Nanobody variants against a DUF4224 domain-containing protein from Comamonadaceae

Target sequence: MSDLTLSPDEIAAITGYRSSTRQLNQLHARGFVRAYIGPRGVVLERAHYEAVCRGEYDKRPERKAANLDFLRVGRSVA

Starting nanobody, numbered sequentially along the chain like the target: QVQLQESGGGLVQPGGSLRLSCAASGRTFSAYLMGWFRQAPGKGREFVASIPPISPITDYTDSVKGRFTISRDNAKNTMYLQMNNLKPEDTATYYCARGKGVSLRRGPEDYDHWGQGTQVTVSS

In silico complex, binder last:
Amino acid sequence: MSDLTLSPDEIAAITGYRSSTRQLNQLHARGFVRAYIGPRGVVLERAHYEAVCRGEYDKRPERKAANLDFLRVGRSVA
Amino acid sequence: QVQLQESGGGLVQPGGSLRLSCAASGRTFSAYLMGWFRQAPGKGREFVASIPPISPITDYTDSVKGRFTISRDNAKNTMYLQMNNLKPEDTATYYCARGKGVSLRRGPEDYDHWGQGTQVTVSS
Repeated sequence: MSDLTLSPDEIAAITGYRSSTRQLNQLHARGFVRAYIGPRGVVLERAHYEAVCRGEYDKRPERKAANLDFLRVGRSVA
Repeated sequence: QVQLQESGGGLVQPGGSLRLSCAASGRTFSAYLMGWFRQAPGKGREFVASIPPISPITDYTDSVKGRFTISRDNAKNTMYLQMNNLKPEDTATYYCARGKGVSLRRGPEDYDHWGQGTQVTVSS
């Protein structure tokens, strides 16, 4: 189960906070839109984390545009 | 406030190995994409590799795939680049850089902090 979501230490590391509210606010601001607060603190699915890292979850959903680096290289201004 | 310092460069023969380190100051290392770039004299900065805060997801320029391995230790605020089977074409000043966010990026414009560089020379 812990492999399916980031651990509390991993969440603290990528947000810089230990407070669940501050962690969630930071994650949402950085594009982790599916993160939420669960019974044991912030929940961030590893698959979602990886998708955001690959650029698959920007503020404007882009279907089949899994190579967002191509768009970034072209200086996409939205 | 964010300072990056590379180390581990040097002179090595073709086929040799080096391990570069990038020490970061500040509380935000573990929150950002980190990357390595290199620059040979008279050329622009070339993307080498990048690594998100957590995950085995990594990105490499084609010429170093299979030879270079990027890693990071968020507890020590340090990023590494293990360089194996070095070639004369790898000769350059190597820079560590902090990305503006978490997503993989290859363009220098997506990185907002840079180290001063460490020289790697591969020569017979």

All structures and binding changes here were computed, not measured, and reflect how a structure prediction model rated each variant's interface.

1. I54L, in the binder's CDR2, left predicted binding about the same. The model could not place the starting nanobody reliably. In the variant, L54 lay against target L6, E10, I14 and Y49, and its backbone hydrogen-bonded to Y49. This largely hydrophobic patch accommodated leucine, but with no evident advantage over its isomer, so I54 stayed.

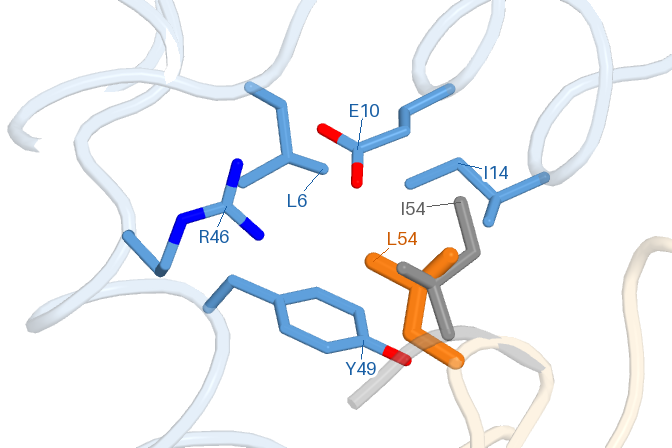
I54L near target L6, E10, I14 and Y49, with the old side chain in gray, the new one in orange and target residues in blue. Dashes in these pictures mark polar contacts in a single prediction; some don't hold up in repeat predictions, and the text doesn't count them.

2. S103R, in CDR3, was predicted to bind more tightly than the starting nanobody. The complex now had a defined arrangement, in which R103 hydrogen-bonded to the backbone of target R30 and Y57 and rested against V52 and D58. Arginine's length probably let it reach groups that serine could not. This variant became the best design so far.

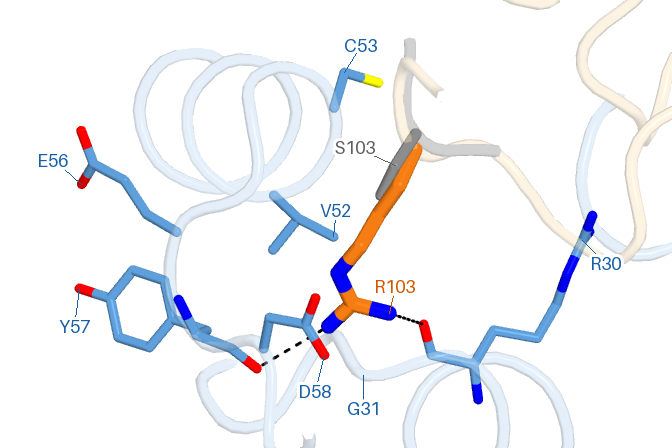
S103R with target R30, V52, Y57 and D58.

3. A31K in CDR1, with R103N and D110F in CDR3, underperformed in silico. Binder A31 had contacted target I14 and made a backbone hydrogen bond to R30, while binder D110 had formed a salt bridge with target R60. The variant, which could not be placed with confidence, shortened the side chain at 103, removed that bridge's acid and put a positive charge near target R30. Any of these could have been responsible, and none was kept.

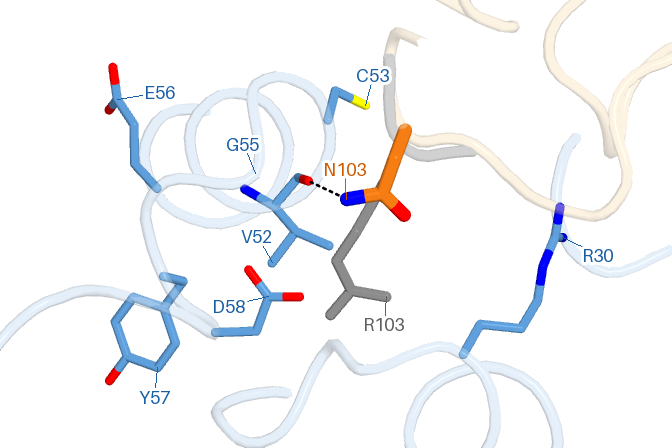
R103N with target R30, V52, Y57 and D58.

4. For Y32S in CDR1, with G101S and R103S in CDR3, the predicted effect was negative. Binder Y32 and G101 had only grazed target R30, whereas R103 had been hydrogen-bonded to the target's backbone. Like the starting nanobody, which also had serine at 103, this variant lacked a reliable binding mode. That pointed to the reversion, although the other mutations may have contributed.

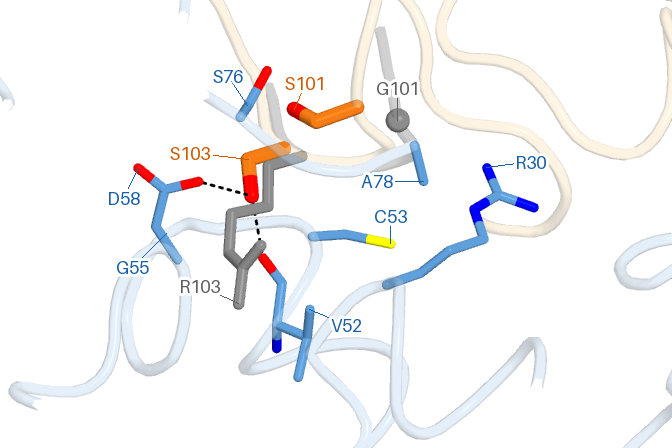
R103S and G101S with target R30, V52, C53 and D58.

5. P53I, in CDR2, was less likely to bind, by the model. Binder P53 had sat against target I14, and with isoleucine the model no longer settled on a complex. Since both side chains are nonpolar, the cost may have come from losing proline's compact shape or its restraint on the loop's backbone.

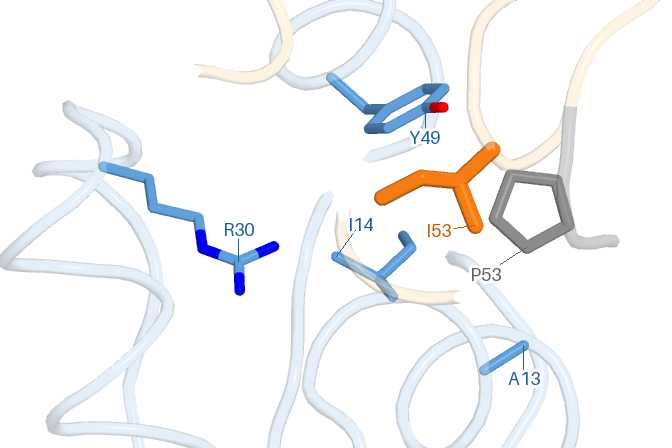
P53I with target A13, I14 and Y49.

6. A31M, in CDR1, outperformed the best design so far in silico. M31 kept alanine's contact with target I14 and its backbone hydrogen bond to R30, and also reached T15. A longer, flexible, nonpolar side chain plausibly covered more of this helix end. The gain came even though binder R103 lost its hydrogen bond to target Y57, and M31 was carried forward.

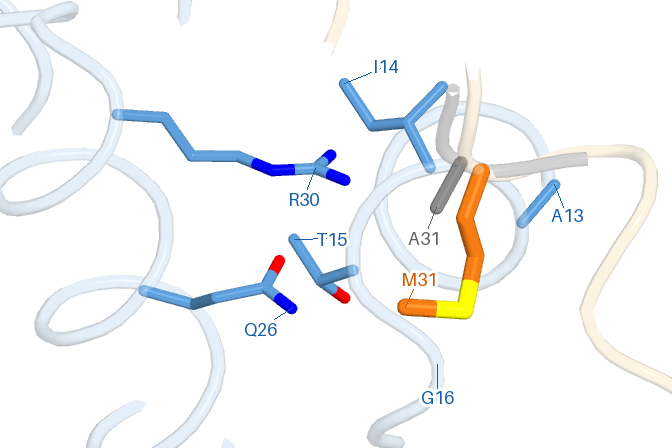
A31M with target I14, T15 and R30.

7. Y32Q in CDR1 and V102E in CDR3 together were predicted to bind much more weakly. Binder Y32 had made only marginal contact with target R30, but V102 had nestled against target F32 and C53. The variant had no dependable placement. Pressing a carboxylate against those nonpolar side chains was a likely cause, though V102E was not tested alone.

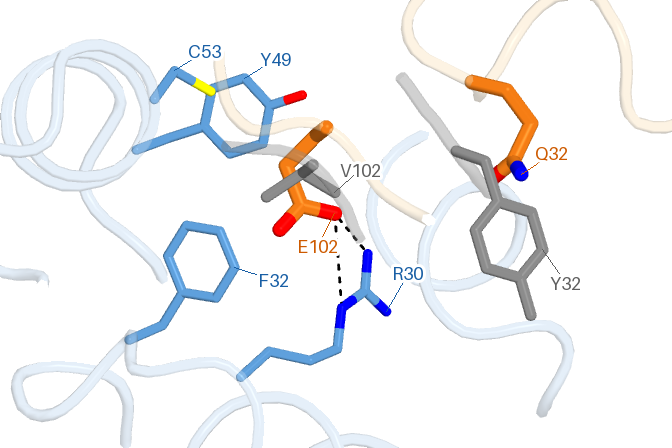
V102E and Y32Q with target R30, F32 and C53.

8. S30Y in CDR1, with P52D and S55G in CDR2, was expected to hurt binding. Y30 still touched target A13 but lacked serine's hydrogen bond to its backbone, and G55 gave up serine's faint contact with target Y49 and E50. Binder D52, by contrast, kept proline's contact with target C53 and added both contact and a hydrogen bond with Y49. The losses may have outweighed that gain, and the set was dropped.

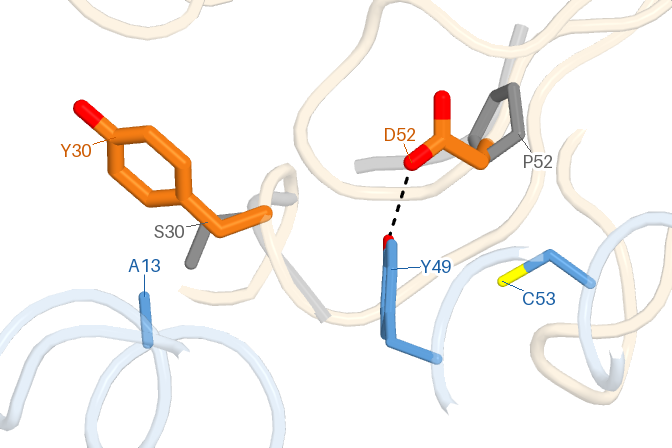
S30Y and P52D with target A13, Y49 and C53.

9. The predicted effect of S30A in CDR1 with R103F in CDR3 was strongly negative. In the best design so far, binder S30 hydrogen-bonded to the backbone of target A13, and R103 now lay along target G55 and D58, forming a salt bridge with the latter. Neither new side chain could supply those polar interactions, and the model found no convincing complex. The share of each mutation remained unknown.

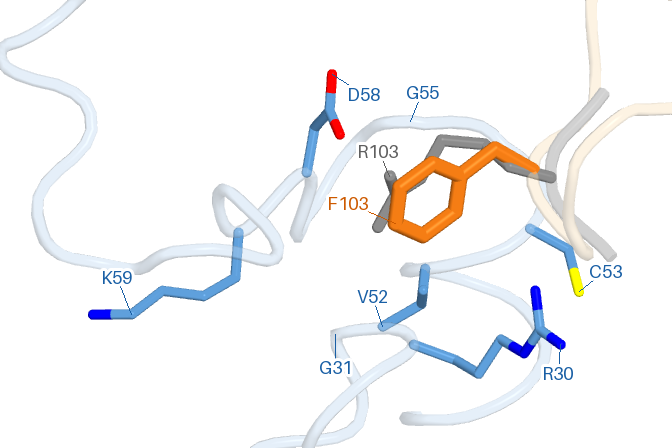
R103F with target V52, C53, G55 and D58.

10. P53Y, in CDR2, was predicted to bind more weakly. Y53 touched target A13 as well as I14, and binder M31 gained contact with target R30 and F32, but binder V102 lost contact with target C53. The large ring may have shifted the interface at CDR3's expense. As with isoleucine, a bigger side chain fared worse than proline, which was retained.

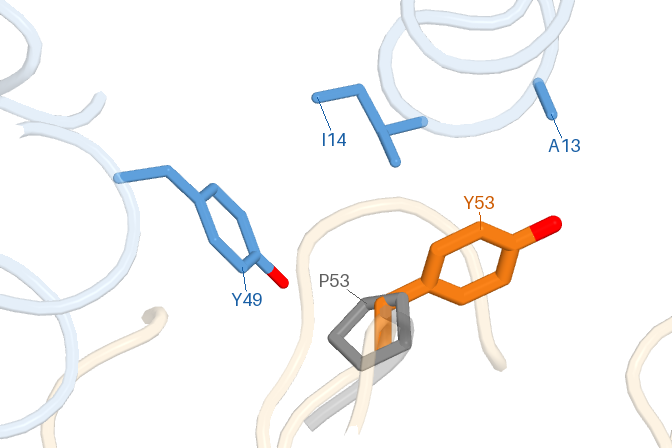
P53Y with target A13, I14 and Y49.

11. Y32D, in CDR1, underperformed in silico. Aspartate turned tyrosine's glancing contact with target R30 into a salt bridge, and binder R27 gained a hydrogen bond to the backbone of target G16. These contacts did not explain the decline. The aromatic ring may have supported the binder's own loops, which would also fit the variants containing Y32S and Y32Q.

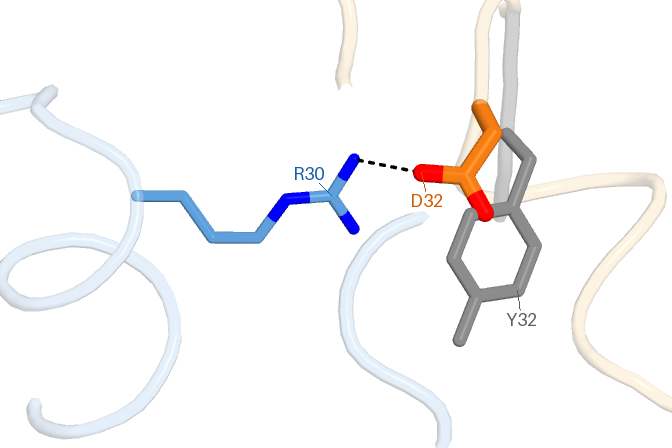
Y32D with target R30.

12. R103Y, in CDR3, made the nanobody less likely to bind, by the model. It removed the arginine that had contacted target G55 and paired with D58, and the binder's position became uncertain. Together with the variant containing R103F, this suggested that a rigid aromatic ring suited the site less well than a long, flexible side chain.

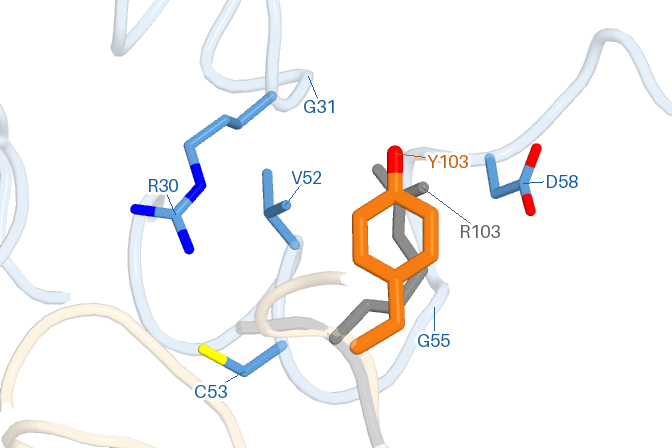
R103Y with target V52, C53, G55 and D58.

13. L33A in CDR1, P56S in CDR2 and P108L in CDR3 were together expected to help binding. Binder positions 33 and 108 had no consistent contact with the target before or after. P56 had none either, but S56 met target E50 and hydrogen-bonded to it, as a hydroxyl readily does with a carboxylate. This was the most visible explanation, although the other mutations could have acted through loop shape. All three were carried forward.

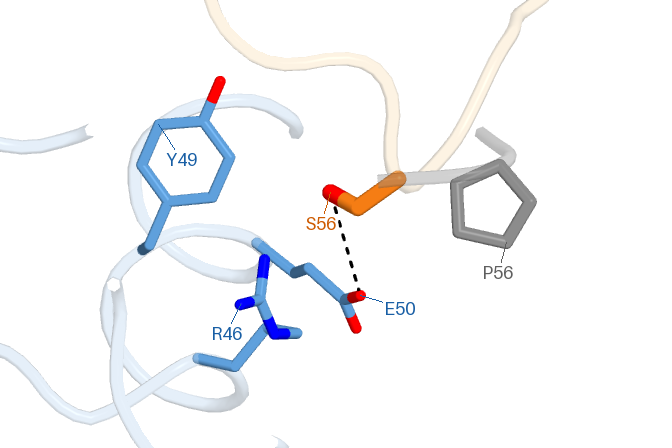
P56S with target R46, Y49 and E50.

14. P52D in CDR2 with R103K in CDR3 was predicted to bind more tightly than the best design so far. As in variant 8, D52 hydrogen-bonded to target Y49 and contacted both Y49 and C53. By this stage binder R103 lay against target V52 and C53, and lysine kept those contacts. Elsewhere in CDR2, I54 traded target I14 for L6, S56 gained Y49 and I57 gained C53. The loop seemed to sit more closely on this helix, but neither mutation was isolated, and both were kept.

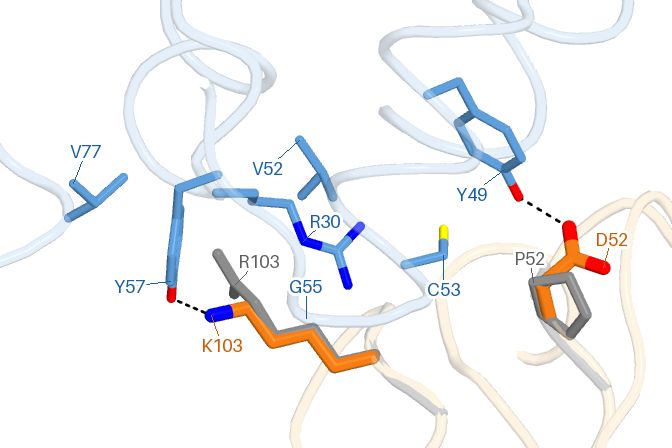
R103K and P52D with target Y49, V52 and C53.

15. D52T and I57T in CDR2, with G101L in CDR3, underperformed by a wide margin in silico. Binder D52 had hydrogen-bonded to target Y49, I57 had covered target E50, C53 and R54, and G101 had just brushed target R30. The model could not position the variant reliably. Loss of the carboxylate, a smaller and more polar residue at 57, and added bulk at 101 were all plausible causes.

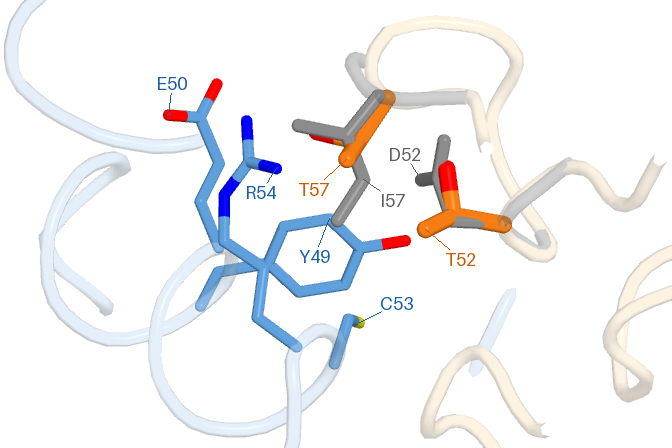
D52T and I57T with target Y49, E50, C53 and R54, the variant being laid onto the earlier design's pose.

16. K103Q, in CDR3, had an essentially neutral predicted effect. Glutamine kept lysine's contact with target C53 but not with V52. A positive charge at 103 therefore appeared dispensable in this background, where a fairly long, flexible polar side chain sufficed. With no gain, K103 stayed.

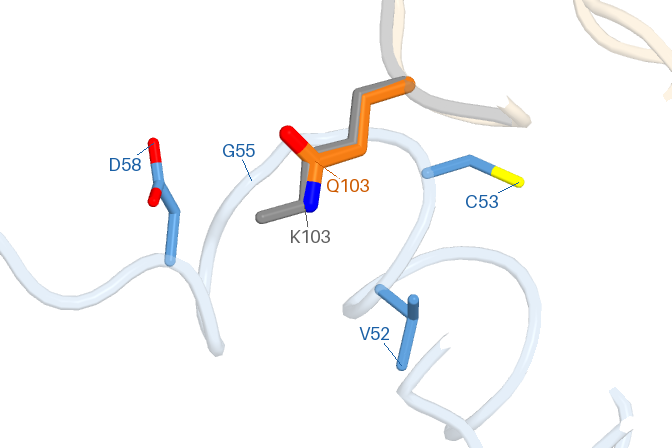
K103Q with target V52, C53, G55 and D58, the old binder being laid onto the new pose.

Variant 14 was the best design overall, carrying A31M, L33A, P52D, P56S, S103K and P108L relative to the start. It was predicted to bind far more tightly than the starting nanobody, and its interface was modelled with confidence.

Final sequence: QVQLQESGGGLVQPGGSLRLSCAASGRTFSMYAMGWFRQAPGKGREFVASIDPISSITDYTDSVKGRFTISRDNAKNTMYLQMNNLKPEDTATYYCARGKGVKLRRGLEDYDHWGQGTQVTVSS

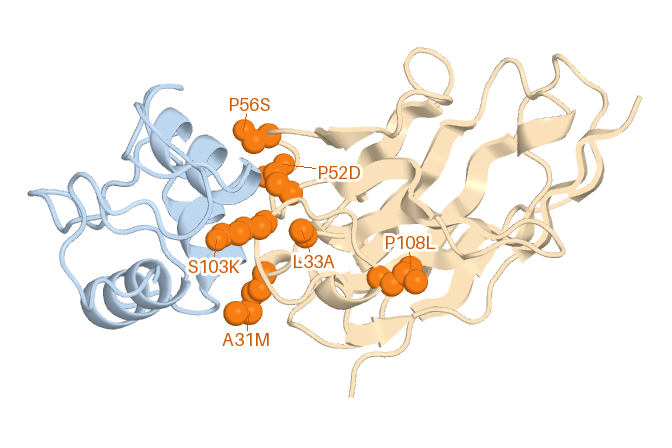
The final complex, with the target in pale blue, the binder in pale orange and the side chains that differ from the start as orange spheres.

Overall, the predictions favored a binder that covered the target's helical surfaces around A13 to T15 and Y49 to R54, combining nonpolar contact with well-placed hydrogen bonds. In CDR1, this meant a small hydroxyl side chain at 30 for the backbone of target A13, and methionine at 31 against target I14 and T15. In CDR2, it meant an aliphatic residue at 54 for target L6, E10 and Y49, and isoleucine at 57 across target E50, C53 and R54. Aspartate at 52 and serine at 56 supplied hydrogen bonds to target Y49 and E50, though each was supported only in combination with other mutations. In CDR3, the model favored nonpolar V102 against target F32 and C53, and a long, flexible side chain at 103 (arginine, lysine or glutamine), with the backbone of binder L104 hydrogen-bonded to that of target C53.

The predictions argued against an aromatic ring at binder position 103, larger replacements for P53 and small polar replacements for Y32, even one that created a salt bridge. With less certainty, because the mutations came in groups, they also disfavored a short side chain at 103, a charge at 102, threonine at 52 or 57, and loss of the serine at 30.